The target is the pilus assembly protein CpaE from the Terrabacteria group, or possibly one domain of it: MIDLTLALQLRDAGLQWQPRSGDRFVVTSAELVDDVFHLADMVIEARELESGTIFAFNGTTEWALDSIAQEKTVWLPDEGQLRTALGRHFRSLSRDDAGFVVSLDDGAEFADRDPENAYARALLATLAHTAG

Our starting point is a 91-residue minibinder: SRFVEEVISRLVEAALARFERRIRRNPERYARIDEDDLDYFRRELYRFADQVVEQFEDPEEFLASEDGVSQLSNVISLRLAMLILRILESQ

Co-folded model of the target and the binder:
Amino acid sequence: MIDLTLALQLRDAGLQWQPRSGDRFVVTSAELVDDVFHLADMVIEARELESGTIFAFNGTTEWALDSIAQEKTVWLPDEGQLRTALGRHFRSLSRDDAGFVVSLDDGAEFADRDPENAYARALLATLAHTAG
Amino acid sequence: SRFVEEVISRLVEAALARFERRIRRNPERYARIDEDDLDYFRRELYRFADQVVEQFEDPEEFLASEDGVSQLSNVISLRLAMLILRILESQ
Repeated sequence: MIDLTLALQLRDAGLQWQPRSGDRFVVTSAELVDDVFHLADMVIEARELESGTIFAFNGTTEWALDSIAQEKTVWLPDEGQLRTALGRHFRSLSRDDAGFVVSLDDGAEFADRDPENAYARALLATLAHTAG
Repeated sequence: SRFVEEVISRLVEAALARFERRIRRNPERYARIDEDDLDYFRRELYRFADQVVEQFEDPEEFLASEDGVSQLSNVISLRLAMLILRILESQ
């Protein structure tokens, strides 16, 4: 699973999140930051309100009071989601004795023992270039 | 059904037990949550879990799978988290 520090850096670098069923996230509260949750069709779904996107529970009669604003959460993208976000910049994933290496089309390489973190480091570099 | 009620009970009480352990580890952080709040959380989690499973055409089949149990556990835990935050963030 992606490190929370990298997920926060991706958010701050402008990674866009359109919430979908199965997406994993943490709630940005000191009491809850260690707990990982996920969206699930028919159980907890994203809803668009005038004030923003909320995560609402199906099966509650007071969902407007029993929801959480998307801004209070941080997305934990998985390996496939990170690779998709890299898009055409992604060249390859390789493995050696030390871990995983993500290579981009400009020749840059990003290594980590966790492939999700290697993808996240590559994406972070890409977002920095796009912003510049 | 008795199977559904037993799964719900197991998941709700597990979530509350984890939270009560968290209170014991950090009582100052959770000082605003009292026994009346815990009683309310328990009642609300049971009511909520019942409503969630009622959305499925076959609740027993849903909860017979590891995936269904995991989904219910996830949503119960998130519901509890929001109940806690409502108290801790209220002024």

The target site has a hydrophobic floor of strand residues, including F37, V43, I44 and F57, bordered by H38 and by loops carrying L32 and the acids E31, D35 and D66. The binder lays helix 4 across it, with helix 2 alongside. All structures and outcomes here are computed, not measured, and real binding may differ. Each mutant is compared with the parent sequence, meaning the best design so far.

Q: After R22H in helix 1, does the binder bind more or less avidly?

A: Less avidly, the prediction suggests. Binder R22 forms a salt bridge with target D35 and hydrogen-bonds to the E31 backbone. With histidine, no reliable binding arrangement emerges, perhaps because it lacks arginine's reach and steady charge.

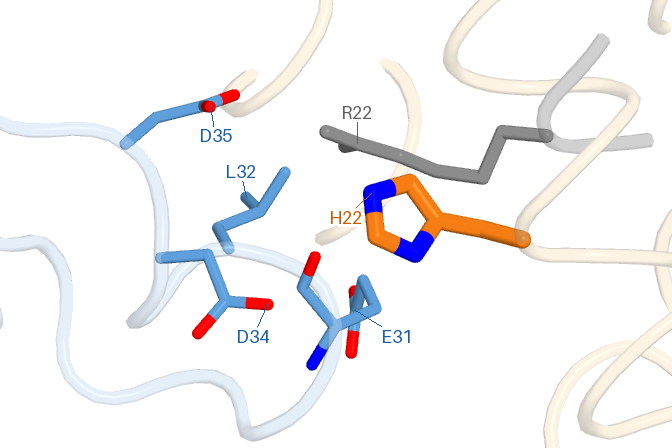
R22H near target E31, L32, D34 and D35, with the old side chain gray, the new one orange and target residues blue. Dashes in these pictures mark polar contacts in a single prediction; some don't hold up in repeat predictions, and the text doesn't count them.

Q: If the binder carried Y30N, would binding get stronger?

A: No, it is predicted to stay about the same. This loop tyrosine rests against target E31, while asparagine finds no lasting partner, so the contact seems to contribute little. We keep tyrosine.

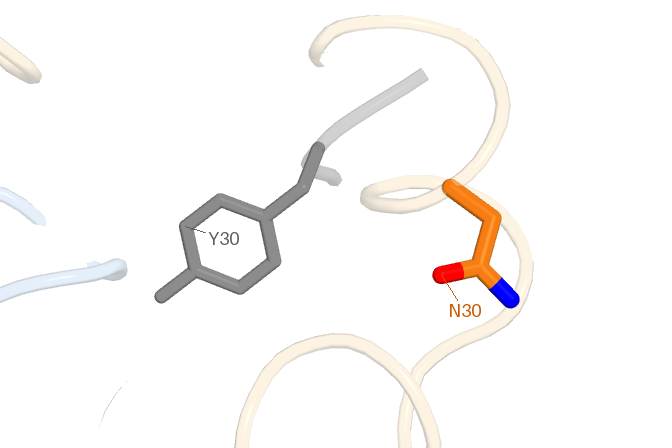
Y30N, with the old binder overlaid on the new pose.

Q: Say we engineer A81E into helix 4. Gain, loss, or no real change?

A: A predicted loss. Alanine sits against target L32, and with glutamate the binder's placement becomes uncertain. A negative charge probably suits this greasy spot poorly.

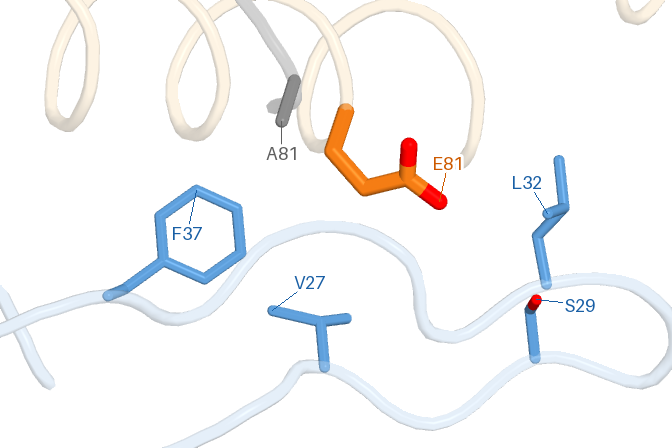
A81E beside target V27, S29, L32 and F37.

Q: Does the double mutant Y30F and S70D weaken or strengthen the association?

A: It strengthens the modelled association, and both mutations enter the parent sequence. Phenylalanine still lies against target E31. On helix 4, aspartate grazes target H38, where serine has no consistent contact. This mutant alone cannot divide the credit.

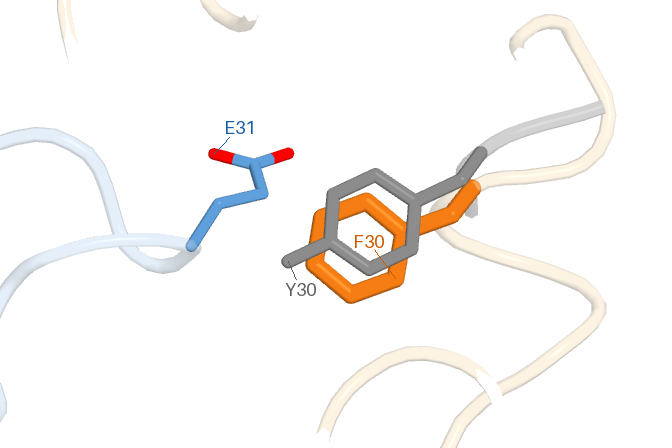
Y30F next to target E31.

Q: Does L78F, in helix 4, help or hurt?

A: It hurts predicted binding. Leucine nestles among target F37, I44 and F57, and phenylalanine additionally reaches F25 and I68. But binder V75 and M82 both lose target F57, suggesting that the ring crowds its neighbours.

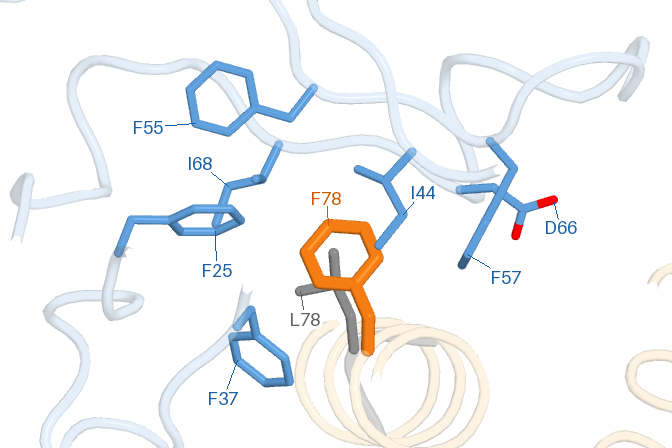
L78F among target F25, F37, I44, F57 and I68.

Q: Would the binder bind better or worse after Q55N in helix 2?

A: Better, by prediction, so N55 carries forward. Both amides touch target G59, while target I44 trades binder L78 for V75. The shorter side chain may let the helices settle differently, though the contacts offer no clear explanation.

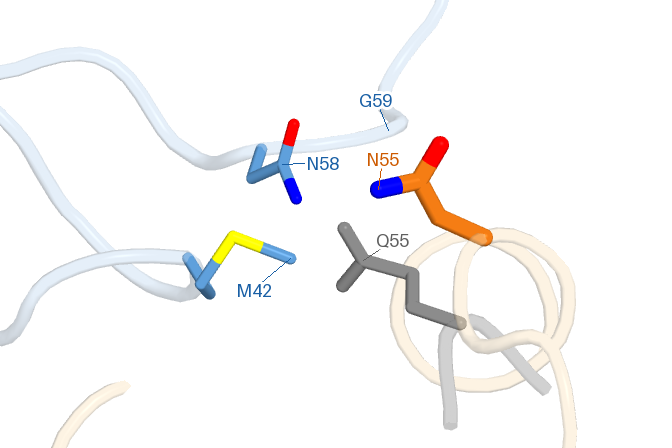
Q55N near target M42, N58 and G59.

Q: With M82H in helix 4, does the binder hold on more or less avidly?

A: Less avidly, as modelled. Methionine lies against target F57, D66, S67 and I68. Histidine keeps most of this and adds hydrogen bonds to the target backbone at L65 and S67. These may not repay the cost of burying a polar ring.

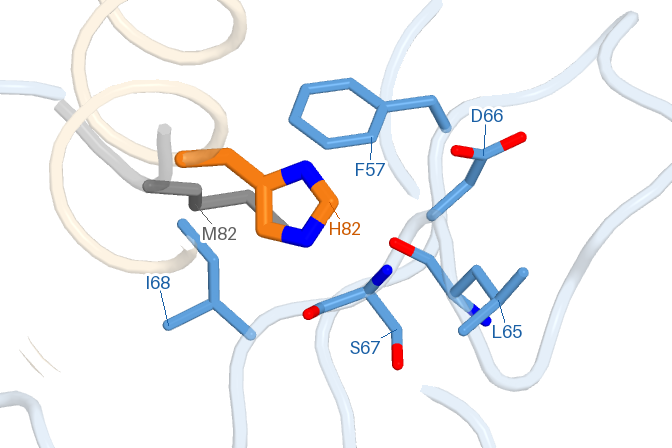
M82H with target F57, L65, D66, S67 and I68.

Q: If the binder's loop reverted through F30Y, would binding get stronger?

A: No, it is expected to weaken. Both rings touch target E31, and tyrosine even adds a hydrogen bond to its backbone, so the contacts do not explain the loss. Because binder D70 stays, this mutant does show that F30 contributes in its own right.

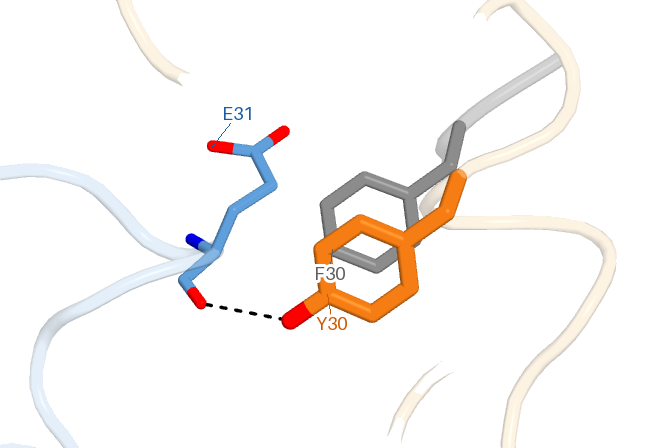
F30Y beside target E31.

Q: Suppose we put V52N into helix 2. Gain, loss, or no real change?

A: A computed loss. Valine skims target N58 and T60, and asparagine skims V43 and N58. Meanwhile binder F48 loses target T60 and binder N55 loses target G59, so the polar replacement may unsettle the helix against this loop.

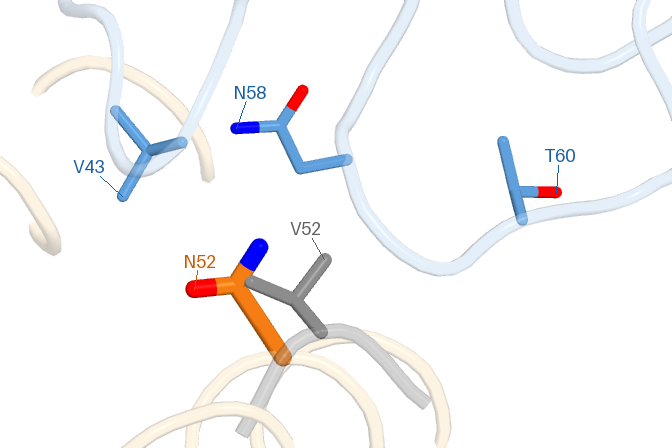
V52N near target V43, N58 and T60.

Q: Do R29V and Q71F together weaken or strengthen the association?

A: They greatly weaken the predicted association. The binder's loop residue R29 leans on target E31, and its helix 4 residue Q71 on target A40 and V43. The mutant has no dependable bound position, and either mutation, or both, could be responsible.

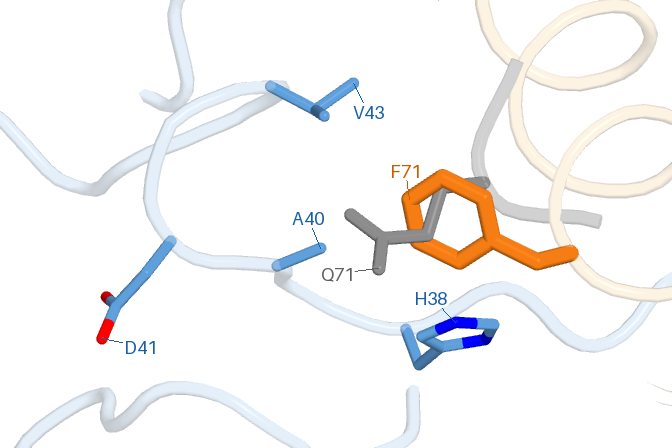
Q71F near target H38, A40, D41 and V43.

Q: Does L78Y help or hurt?

A: It hurts modelled binding badly. Binder L78 now sits among target F25, F37 and F57, and with tyrosine no convincing complex forms. As with phenylalanine, bulk is a likely problem, and burying a hydroxyl may compound it.

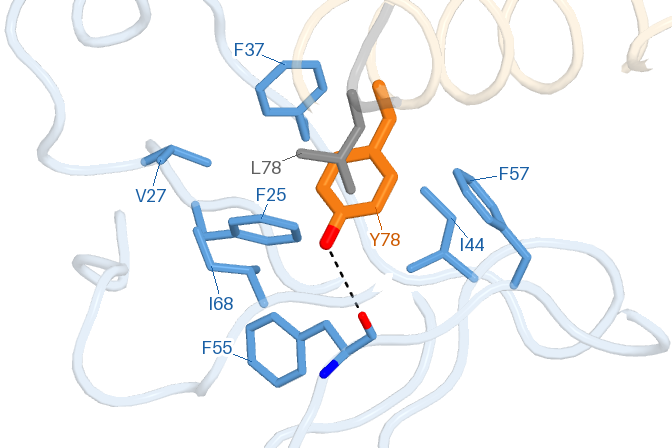
L78Y among target residues including F25, F37, F55 and F57.

Q: Would the binder bind better or worse with L85E and R86H in helix 4?

A: Worse, the prediction says. Position 85 exchanges hydrophobic contact with target L32 for contact with S29, and position 86 loses its hydrogen bond to the target's L65 backbone. We cannot separate their effects.

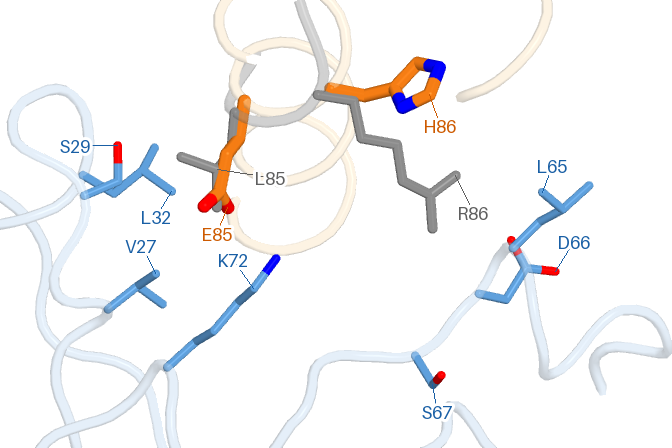
L85E and R86H near target S29, L32, L65 and D66.

Q: After S77V in helix 4, is binding more or less avid?

A: Less avid, as computed. Serine only brushes target F37, while valine settles against it, and binder R18 gains a salt bridge to target D35. These apparently favorable changes leave the loss unexplained.

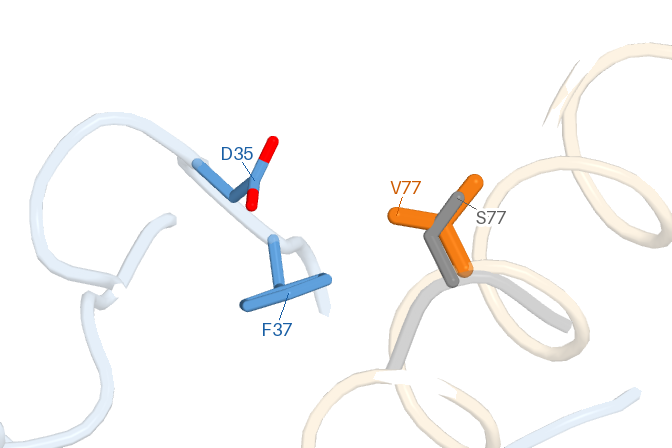
S77V beside target D35 and F37.

Q: If helix 4 carried R79I, would binding get stronger?

A: No, it is predicted to weaken sharply. Arginine forms a salt bridge with target D66 and hydrogen-bonds to the L65 backbone. Isoleucine gives up both and touches target F57 instead, apparently a poor exchange for a charged anchor.

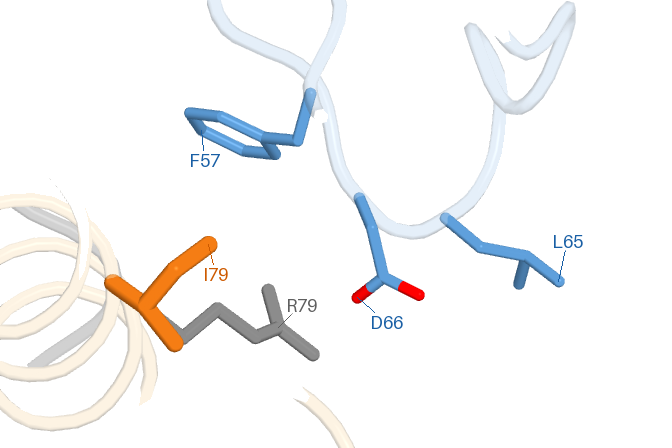
R79I with target F57, L65 and D66.

Q: Say we introduce A81H. Gain, loss, or no real change?

A: A predicted gain, and H81 joins the parent sequence. Alanine reaches only target L32, whereas histidine also meets V27 and F37. Binder F30 moves from target E31 to L32 as well. There seems to be room at 81 that a ring can fill without glutamate's negative charge.

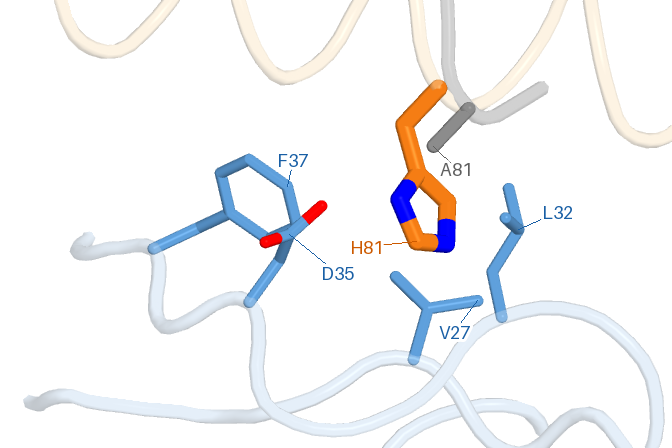
A81H among target V27, L32, D35 and F37.

Q: Does Q71D weaken or strengthen the association?

A: It strengthens the computed association, and we keep it. Binder Q71 rests on target A40 and V43. Aspartate retains A40 and hydrogen-bonds to target H38, which plausibly outweighs binder R86 losing its bond to the target's L65 backbone.

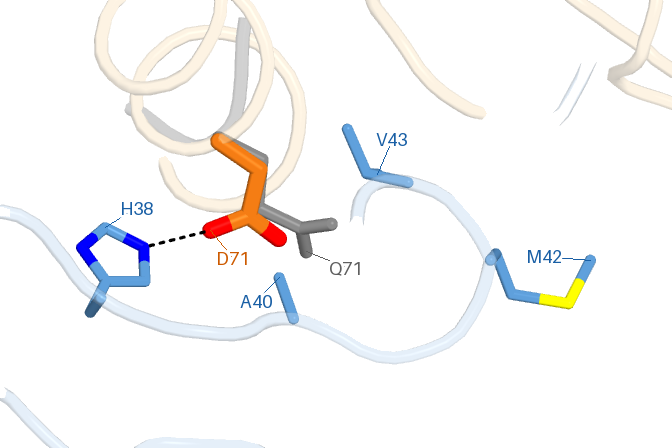
Q71D near target H38, A40, M42 and V43.

The best design overall carries Y30F, Q55N, S70D, Q71D and A81H, and is predicted to bind far better than the start: SRFVEEVISRLVEAALARFERRIRRNPERFARIDEDDLDYFRRELYRFADQVVENFEDPEEFLASEDGVDDLSNVISLRLHMLILRILESQ

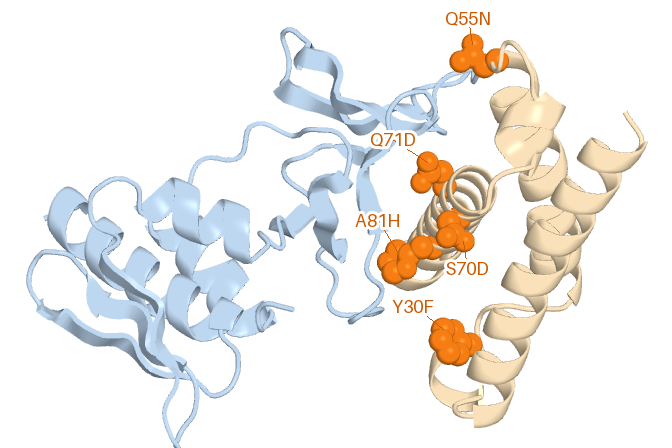
The final complex, with the target pale blue, the binder pale orange and side chains that differ from the start as orange spheres.

So what does this target want? The predictions favor a helix 4 that covers the target's hydrophobic strands with nonaromatic, greasy side chains at binder V75, L78 and M82. A ring is welcome at binder 81, where histidine meets target V27, L32 and F37 and, in the final design, hydrogen-bonds to D35.

Around that core, they favor matched polar partners: binder R79 with target D66, binder R22 with target D35, and binder D71 and N74 with target H38. Binder F30 and L85 cover target L32, while the short amide of binder N55 suits the target loop at G59. Of these positions, 74 and 75 remain untested, and 85 is tested only in a pair.

The predictions disfavor aromatic rings at binder 78, glutamate at 81, asparagine at 52, valine at 77, histidine at 82 and the loss of either anchoring arginine. Extra contacts alone are a poor guide, since several mutants add them and still lose predicted affinity.